# Reading an aspartate and its oily neighbors: a nanobody against a response regulator

An acidic residue at the start of a helix, with a run of greasy side chains just behind it, gives this binding site its character. The target is a response regulator transcription factor from Paenarthrobacter, possibly only one domain of it. Proteins of this family typically pass on signals through phosphorylation of a conserved aspartate. The binder is a nanobody, a single antibody domain that reaches its target mainly through three loops, CDR1 to CDR3.

All structures and outcomes described here are computed, not measured, and whether any of these designs really binds is unknown.

Target sequence: MSSPAVGGSAAIGHRAVVIEDDADIALLITIIMESMGYVVRTAQTGPAGIRAVQAVKPAVITTDLGLPGMTGLDVIAAIREYSDAPILVVSANHDPAAVELALRAGASGFLPKPFRPQALRSHVAGLDRGVMTSAQGEA

Starting nanobody sequence: EVKLVESGGGLVQPGGSLRLSCAASGSDTRLVLMGWYRQTPGKQRDLVADIYPEGMIDYGDSVKGRFTISRDNTKNTVYLQMNSLKPEDTAVYYCYGLNRQAQEYWGQGTQVTVSS

A model of the two together, with the target as the first chain:
């Protein structure tokens, strides 16, 4: 049974949630993911991010680790209580121990800051198998 | 379409200073991110500095404390003040920009040479 809801040959309009307290970084992630065909909801705190994931039921989630009031590890754990969606951690904290803790908490990948747009595209495409832009990222 | 034009490169002695400028022109010059990368022969382009519209700045580790990036949004221009220059700062410096459609733009590059 095929779904008629979204156009023809490729999946487009996937929903994403971006959890990031810095407005400049949130905008950067948003424009890159929108260029890949996502409809993006942003959240600037951990609790707002968790609520956005519940409401949006996204195909891909990104989260910072250094969120105000609630750690990104706590956010990952909370999301994993009810969602299997891929979670990409985007964080300036690239200590191997922090990466390991994020993965054990349920993250699906890790992208250190600062990052080039192509790196984000590649990570997101690898996590969401329906994204068509991964072929354009090969240089 | 955006065009980036660098200026201010040249030859300078160790310990000296240079100021690079990059002006954005074209049909849509509202860039989300502007910055500088540098490249030596046989190597990849390395981040020197990025600046965002709300003032967030990233520096490459080797230039922190010596280089300062600034942005004049009214002129769509980014500047790189390079102080305490070292021979290892010798490179082609490229202006970089990213628009709201995530399209990347690069300048043609300007040579900086630090030599006695």
């Amino acid at each position: 049974m095929s779904s008629p809801a979204v156009g023809g040959s490729a999946a487009i309009g996937h929903r994403a949630v971006v959890i990031e307290d810095d407005a400049d970084i949130a905008l950067l992630i948003t424009i890159i993911m929108e260029s890949m065909g996502y409809v993006v909801r942003t959240a600037q705190t951990g609790p707002a991010g968790i609520r956005a994931v519940q409401a949006v039921k996204p195909a891909v989630i990104t989260t910072d680790l250094g969120l105000p009031g609630m750690t990104g590890l706590d956010v990952i754990a909370a999301i994993r209580e009810y969602s299997d969606a891929p979670i990409l951690v985007v964080s300036a904290n690239h200590d191997p121990a922090a990466v390991e803790l994020a993965l054990r908490a349920g993250a699906s990948g890790f992208l250190p800051k600062p990052f080039r747009p192509q790196a984000l595209r590649s990570h997101v495409a690898g996590l969401d198998r329906g994204v068509m832009t991964s072929a354009q990222g090969e240089a | 379409e955006v065009k980036l034009v660098e200026s201010g490169g040249g030859l300078v002695q160790p310990g000296g200073s240079l100021r690079l400028s990059c002006a954005a022109s074209g049909s849509d010059t509202r860039l989300v991110l502007m910055g500088w990368y540098r490249q030596t022969p046989g190597k990849q382009r390395d981040l020197v500095a990025d600046i965002y519209p709300e003032g967030m700045i990233d520096y490459g580790d080797s230039v922190k404390g010596r280089f300062t990036i600034s942005r004049d949004n009214t002129k769509n221009t980014v500047y790189l003040q390079m102080n305490s220059l070292k021979p290892e700062d010798t490179a082609v410096y490229y202006c970089y920009g990213l628009n709201r459609q995530a399209q990347e733009y690069w300048g043609q590059g300007t040579q900086v040479t630090v030599s006695s």

Residues are counted sequentially along each chain, not by an antibody numbering scheme. The acidic residue is the target's Asp24. Beyond it along the helix come Leu27, Leu28, Ile31 and Ile32, and a second patch, Pro114 to Arg121, lies alongside. In the starting model, the binder's CDR2 sits over Asp24, while CDR1 and CDR3 cover the oily residues. This starting design is the first baseline. Each design below changes the current baseline and takes its place only if it is predicted to do better.

## 1. Tyrosine 96 to valine

Tyr96 sits in the binder's CDR3, where its ring only grazes the target's Pro117. The replacement is smaller and has no ring.

Predicted affinity falls, so the baseline keeps its tyrosine. Val96 makes no steady contact with the target. Proline and aromatic rings generally go well together, and losing even a light touch of that kind may be the cost.

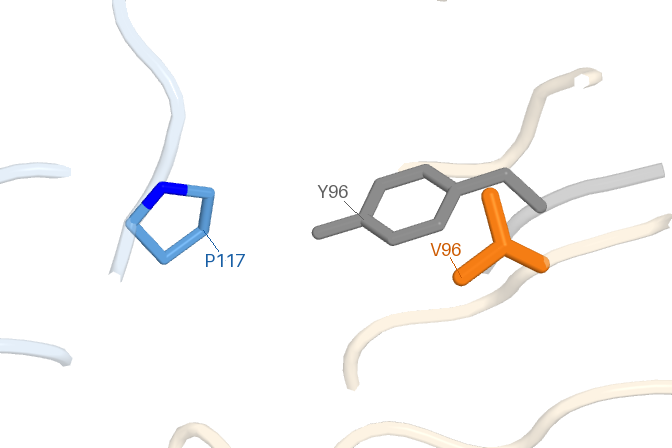
Tyrosine 96 (gray) and its valine replacement (orange) in the binder, beside the target's Pro117 (blue). These views use one predicted model apiece and draw its polar contacts as dashes; the text goes by what most predictions agree on, which may be fewer bonds.

## 2. Tyrosine 52 to serine, alanine 102 to leucine

In CDR2, Tyr52 lies across the target's Asp24, Ile25 and Leu28. In CDR3, Ala102 rests against the target's Ile32, and its backbone hydrogen-bonds to Arg121. One replacement shrinks a side chain and the other enlarges one.

Predicted affinity falls sharply, and the baseline stands. The model finds no reliable placement for this binder, so there are no new contacts to read. Serine is too small to cover what the tyrosine ring covered, which probably hurts, but the share owed to Leu102 is unknown.

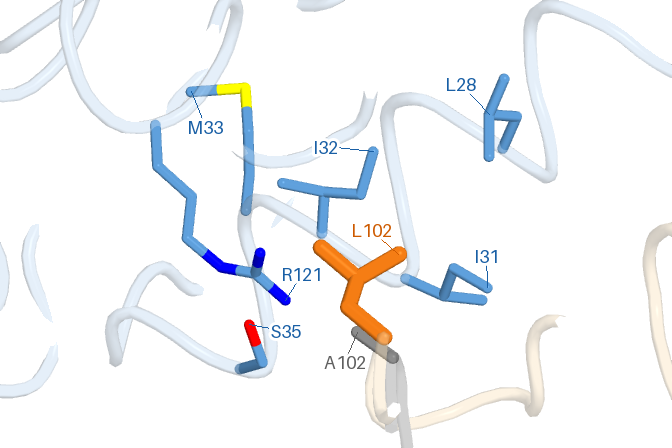
Alanine 102 to leucine, laid onto the baseline's pose, near the target's Ile31, Ile32 and Arg121.

## 3. Tyrosine 52 to aspartate, proline 53 to alanine, aspartate 58 to tyrosine

All three positions are in CDR2. Tyr52 covers the target's Asp24, Ile25 and Leu28, Pro53 just reaches Asp24, and Asp58 lies against Pro114.

This design suffers a large drop in predicted affinity and is set aside. Again the model does not commit to a binding pose. A likely contributor is charge: Asp52 would bring a negative group to a spot beside the target's own Asp24. The three changes cannot be separated, however.

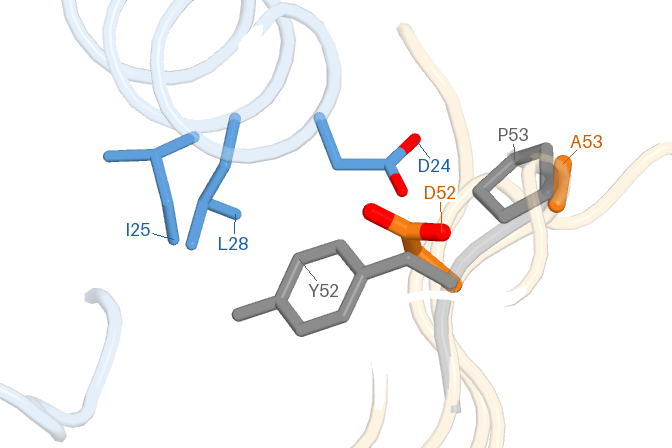
Tyrosine 52 to aspartate and proline 53 to alanine, laid onto the baseline's pose, near the target's Asp24, Ile25 and Leu28.

## 4. Alanine 102 to valine

Here Ala102 changes alone. In the baseline it touches the target's Ile32 and holds Arg121 through a backbone hydrogen bond. Valine is only modestly larger.

Predicted affinity falls, and alanine stays in the baseline. Val102 now touches both Ile31 and Ile32 of the target, but the hydrogen bond to Arg121 is gone, and the binder's Leu98 loses its contact with Ile31. The added bulk seems to gain one oily contact at the expense of others nearby.

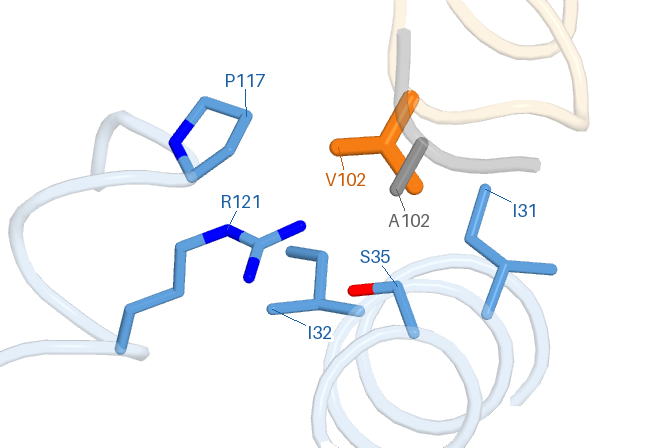
Alanine 102 to valine, near the target's Ile31, Ile32, Pro117 and Arg121.

## 5. Glutamate 54 to serine, glycine 55 to serine, arginine 100 to threonine

Glu54, in CDR2, lies against the target's Asp24 and hydrogen-bonds to it through its backbone. Gly55 makes slight contact with the same aspartate. Arg100, in CDR3, brushes Leu27 and Ile31.

The result is a steep fall in predicted affinity, and the baseline does not change. No trustworthy pose emerges. Threonine is much shorter than arginine and may not reach the target's helix, though nothing here shows which of the three replacements matters most.

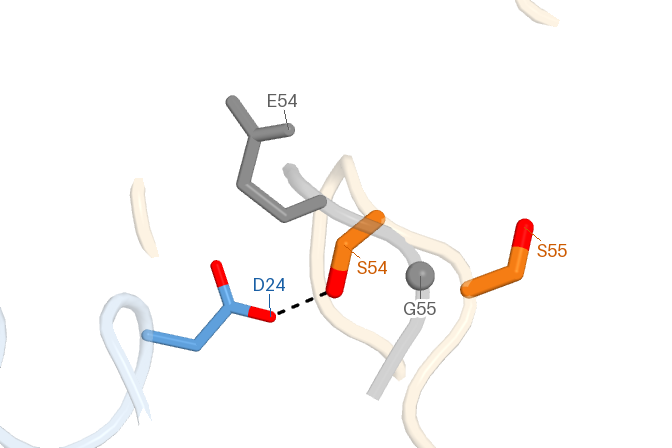
Glutamate 54 to serine and glycine 55 to serine, near the target's Asp24.

## 6. Tyrosine 96 to arginine, leucine 98 to histidine, alanine 102 to phenylalanine

This design alters three CDR3 positions. Tyr96 skims the target's Pro117, Leu98 nestles against Ile31 and Pro117, and Ala102 touches Ile32 while its backbone bonds to Arg121.

Predicted affinity drops far below the baseline, which carries on as before. The model gives no dependable pose. Histidine and arginine are both more polar than the residues they replace, a doubtful match for a patch of isoleucine and proline. The effect of Phe102 cannot be told apart from theirs.

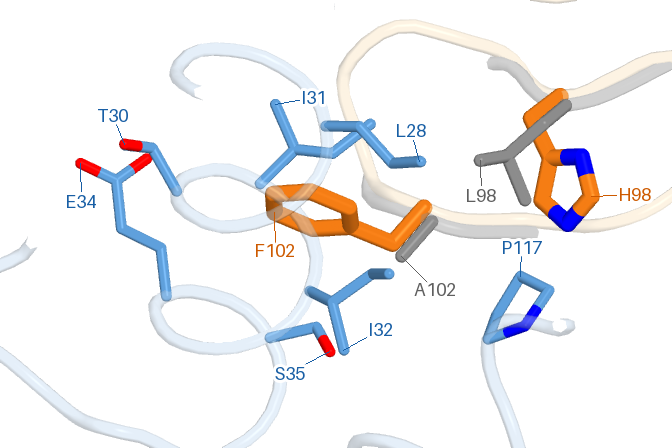
Leucine 98 to histidine and alanine 102 to phenylalanine, laid onto the baseline's pose, near the target's Ile31, Ile32 and Pro117.

## 7. Valine 32 to threonine, tyrosine 52 to arginine, alanine 102 to lysine

Val32, in CDR1, sits on the target's Leu27 and Ile31. Tyr52 covers Asp24, Ile25 and Leu28, and Ala102 has its contact with Ile32 and its backbone bond to Arg121.

Predicted affinity falls heavily, so none of the three is kept. This time the binder lands elsewhere on the target. Lys102 forms salt bridges with Asp21 and Asp64, its side chain hydrogen-bonds to the backbone of Gly66, and its own backbone bonds to Asn93. Arg52 rests on Pro68, and Thr32 holds nothing steadily. The new lysine's charge probably draws the loop toward those acids, away from the original site.

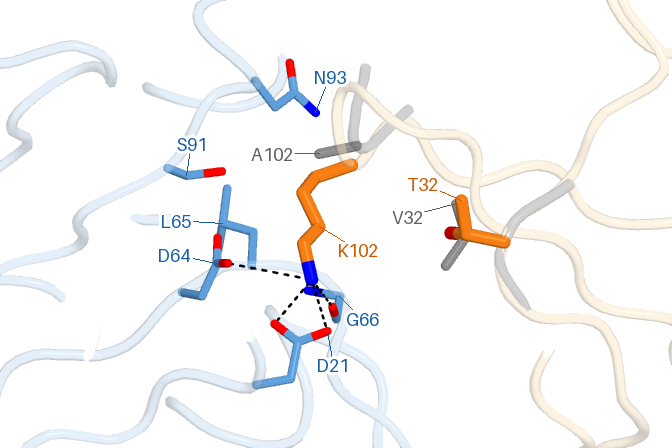
Alanine 102 to lysine and valine 32 to threonine, with the old binder laid onto the new pose, near the target's Asp21, Asp64, Gly66 and Asn93.

## 8. Tyrosine 52 to glycine, tyrosine 96 to aspartate

Both replacements remove a tyrosine. Tyr52 spans the target's Asp24, Ile25 and Leu28, while Tyr96 lightly meets Pro117.

Far lower predicted affinity is the outcome, and the baseline keeps both tyrosines. The pose is too uncertain to interpret. Glycine has no side chain with which to cover Ile25 and Leu28, a plausible reason for much of the loss, although Asp96 may add to it.

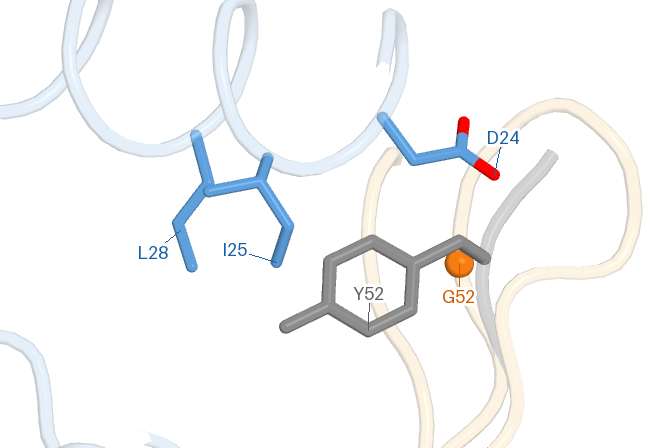
Tyrosine 52 to glycine, laid onto the baseline's pose, near the target's Asp24, Ile25 and Leu28.

## 9. Glutamate 54 to aspartate, methionine 56 to arginine

These neighbors in CDR2 both hydrogen-bond to the target's Asp24 through their backbones. Glu54 also lies against Asp24, and Met56 against Asp24 and Ile25. One replacement shortens an acid, while the other introduces a positive charge.

Predicted affinity falls by a wide margin, and the baseline is unchanged. Without a reliable pose, the contacts offer no explanation, and the pair leaves open which change is to blame.

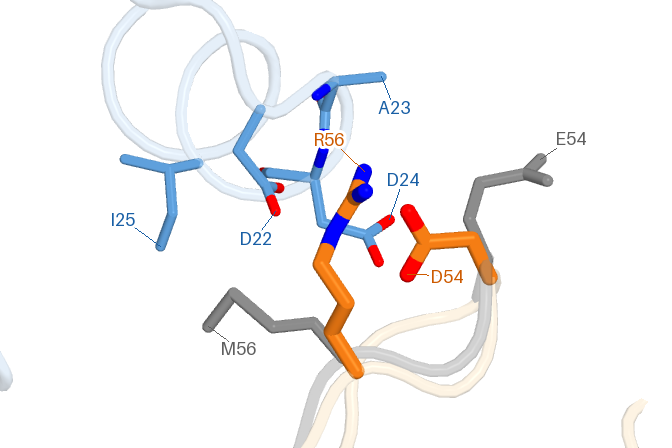
Methionine 56 to arginine and glutamate 54 to aspartate, laid onto the baseline's pose, near the target's Asp22, Asp24 and Ile25.

## 10. Methionine 56 to lysine, leucine 98 to phenylalanine

Met56 touches the target's Asp24 and Ile25 and bonds to Asp24 through its backbone. Leu98 sits against Ile31 and Pro117.

Predicted affinity rises, and this design becomes the new baseline. Lys56 keeps all of methionine's contacts. Phe98 reaches Leu28, Ile31, Ile32 and Pro117, and the binder's Leu33 and Tyr96 now rest on Pro117 too, while Val32 loses Leu27. The larger, oily ring at 98 probably helps by covering more of the greasy patch, but the two replacements are not tested apart.

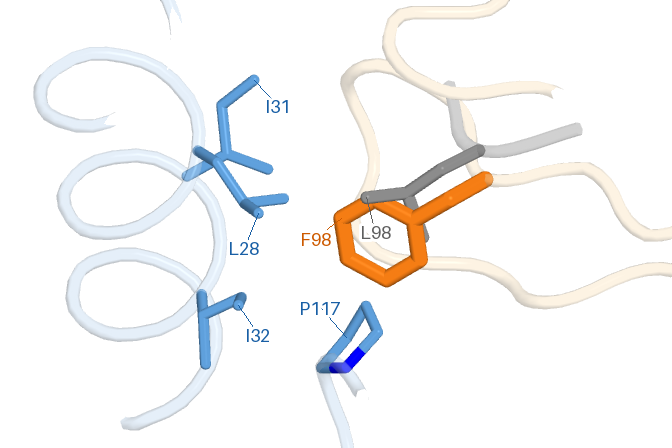
Leucine 98 to phenylalanine, near the target's Leu28, Ile31, Ile32 and Pro117.

## 11. Asparagine 99 to serine

Asn99 follows Phe98 in CDR3 and has only a marginal contact with the target's Ile31. Serine is smaller but still polar.

Predicted affinity rises, and Ser99 joins the baseline. Its contact with Ile31 is as faint as before, so the contacts do not explain the gain.

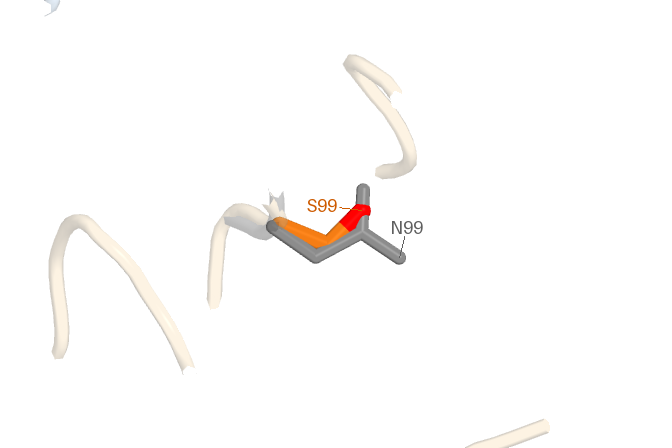
Asparagine 99 to serine in the binder's CDR3, with no target residue close enough to be drawn.

## 12. Valine 32 to serine, tyrosine 96 to threonine, phenylalanine 98 to lysine

In the current baseline, Val32 touches the target's Ile31, Tyr96 rests on Pro117, and Phe98 covers Leu28, Ile31, Ile32 and Pro117. All three replacements are more polar or smaller.

Predicted affinity falls steeply, and the baseline remains in place. The binder shifts to another pose, where Lys98 forms a salt bridge with the target's Glu34 and its side chain hydrogen-bonds to the backbone of Val40. Thr96 has a passing contact with Arg41, and Ser32 has none that lasts. A charged lysine is poorly suited to the oily patch, which may be why the original pose is lost.

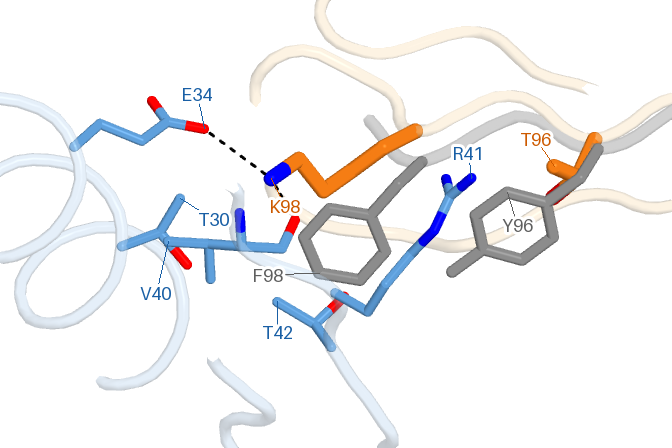
Phenylalanine 98 to lysine and tyrosine 96 to threonine, with the old binder laid onto the new pose, near the target's Glu34, Val40 and Arg41.

## 13. Glutamate 54 to serine, lysine 56 to arginine, arginine 100 to tyrosine

Glu54 and Lys56 both bond to the target's Asp24 through their backbones and lie against it, and Lys56 also touches Ile25. Arg100 rests on Ile31.

Predicted affinity rises, and all three replacements enter the baseline. Ser54 hydrogen-bonds to Asp24. Arg56 touches Asp22, Asp24 and Ile25 and adds a salt bridge with Asp22. Tyr100 keeps the contact with Ile31, while Phe98 gives up its own. A better charge match with the target's acidic corner is the likeliest benefit, though the three changes arrive together.

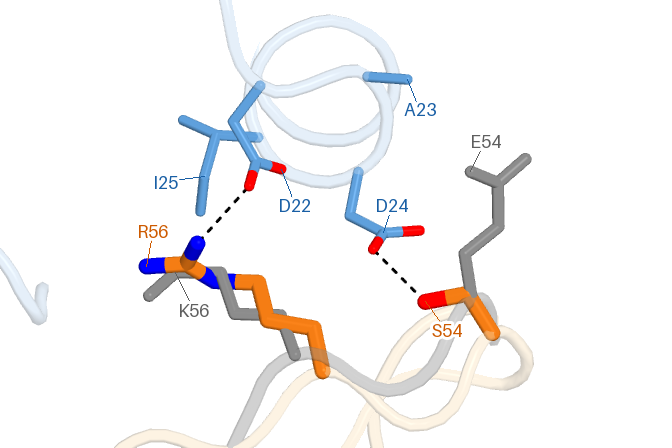
Lysine 56 to arginine and glutamate 54 to serine, near the target's Asp22, Asp24 and Ile25.

## 14. Tyrosine 52 to phenylalanine

Tyr52 still lies over the target's Asp24, Ile25 and Leu28. This replacement removes only its hydroxyl group and leaves the ring.

Predicted affinity holds level, and the baseline retains tyrosine. Phe52 touches the same three residues, which suggests that the ring matters here and the hydroxyl contributes little.

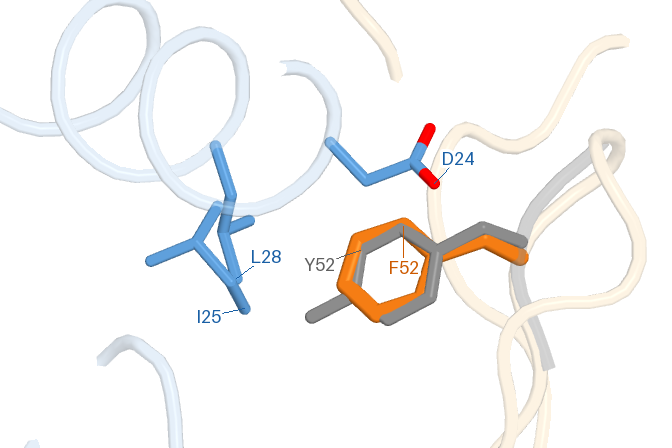
Tyrosine 52 to phenylalanine, near the target's Asp24, Ile25 and Leu28.

## 15. Leucine 33 to asparagine, phenylalanine 98 to serine

Leu33, in CDR1, rests on the target's Pro117. Phe98 covers Leu28, Ile32 and Pro117.

Predicted affinity falls a long way, and both oily residues stay in the baseline. Asn33 has just a trace of contact with Leu28, and Ser98 keeps only Pro117. Val32 loses Ile31, Tyr96 loses Pro117, and Arg56 leaves Asp24 and comes near the like-charged Lys113. Ala102 gains Ile32 and Glu104 gains Arg116, but these do not make up the difference. Two small polar side chains probably cannot fill the space of two oily ones.

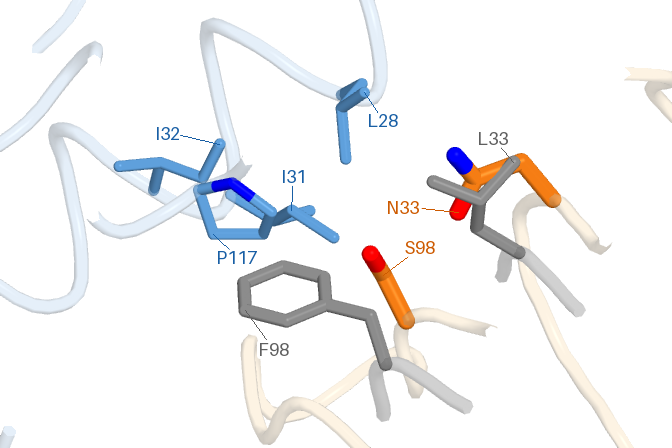
Phenylalanine 98 to serine and leucine 33 to asparagine, near the target's Leu28, Ile32 and Pro117.

## 16. Tyrosine 52 to serine, serine 54 to histidine, phenylalanine 98 to isoleucine

Tyr52 spans the target's Asp24, Ile25 and Leu28, Ser54 hydrogen-bonds to Asp24, and Phe98 meets Leu28, Ile32 and Pro117.

A large fall in predicted affinity follows, and the baseline is untouched. Ser52 touches and hydrogen-bonds to Asp24 but no longer reaches Ile25 or Leu28. His54 keeps its bond to Asp24, and Ile98 loses Ile32. Elsewhere, Leu33 leaves Pro117 and Tyr100 leaves Ile31, while Ala102 regains Ile31, Ile32 and its backbone bond to Arg121. The loss of two aromatic rings from the oily surface is a reasonable explanation, with each one's share unknown.

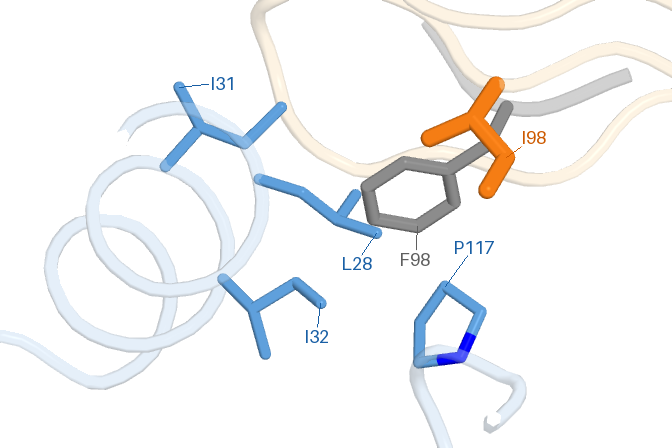
Phenylalanine 98 to isoleucine, near the target's Leu28, Ile31, Ile32 and Pro117.

## 17. Arginine 56 to leucine

Arg56 touches the target's Asp22, Asp24 and Ile25 and forms a salt bridge with Asp22. Leucine is oily and uncharged.

Predicted affinity falls, and arginine stays. Leu56 still touches Asp24 and Ile25, but Asp22 is left without a partner, and Tyr52 loses Ile25. As the only replacement made, this points to the positive charge as the likely asset.

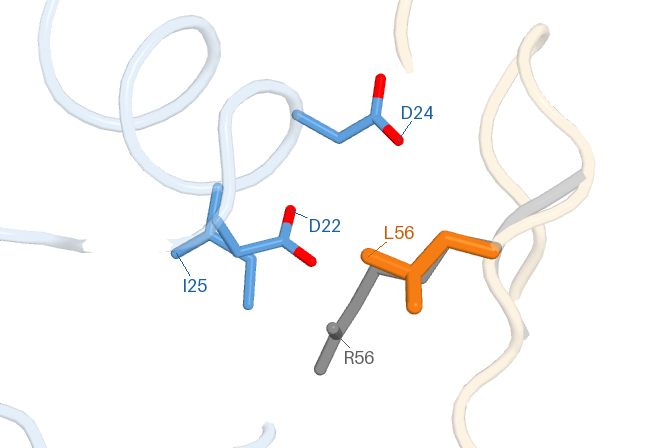
Arginine 56 to leucine, near the target's Asp22, Asp24 and Ile25.

## 18. Tyrosine 100 to phenylalanine

Tyr100 rests on the target's Ile31. As at position 52 earlier, the replacement removes a hydroxyl and keeps the ring.

Predicted affinity is essentially unchanged, so the baseline stays as it is. Phe100 holds Ile31, and Phe98 regains its contact there. The hydroxyl of Tyr100 therefore seems to matter little.

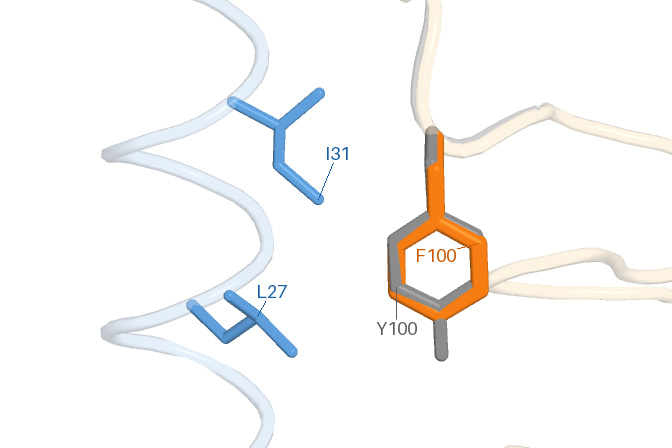
Tyrosine 100 to phenylalanine, near the target's Leu27 and Ile31.

## The best design and what this target wants

The best design is the one from section 13. It differs from the start by Ser54, Arg56, Phe98, Ser99 and Tyr100, and its predicted affinity is far higher than the starting design's.

Final nanobody sequence: EVKLVESGGGLVQPGGSLRLSCAASGSDTRLVLMGWYRQTPGKQRDLVADIYPSGRIDYGDSVKGRFTISRDNTKNTVYLQMNSLKPEDTAVYYCYGFSYQAQEYWGQGTQVTVSS

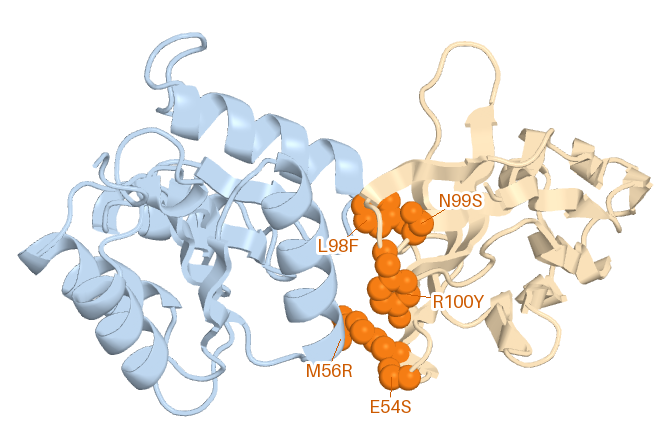
The whole complex, with the target in pale blue, the binder in pale orange, and the side chains that differ from the start as orange spheres.

For the target's oily helix and Pro117, the predictions favor large, greasy side chains on the binder. Position 52 wants an aromatic ring: tyrosine and phenylalanine score alike, while serine, aspartate, arginine and glycine all appear in designs that fall far behind, though always alongside other changes. Position 98 appears best served by phenylalanine; histidine, lysine, serine and isoleucine fare badly, again only in combinations. Tyrosine suits position 96, where valine alone is worse. At position 100, tyrosine and phenylalanine are equivalent. Val32 and Leu33 also look worth keeping oily, on thinner evidence.

The acidic corner calls for something different. Arginine at 56 can pair with the target's Asp22, and leucine there is worse. Yet arginine also appears in a failed design beside Asp54, so its surroundings may matter. Serine at 54 works next to Arg56, but it also occurs in one losing combination.

Two cautions remain. Position 102 is best left as alanine: valine alone lowers predicted affinity, and leucine, phenylalanine and lysine appear only in designs that do much worse. Serine at 99 helps for reasons the contacts do not reveal. Overall, the predictions favor broad, ring-rich cover over the helix, a positive charge facing Asp22, and no polar or charged replacements in the oily center.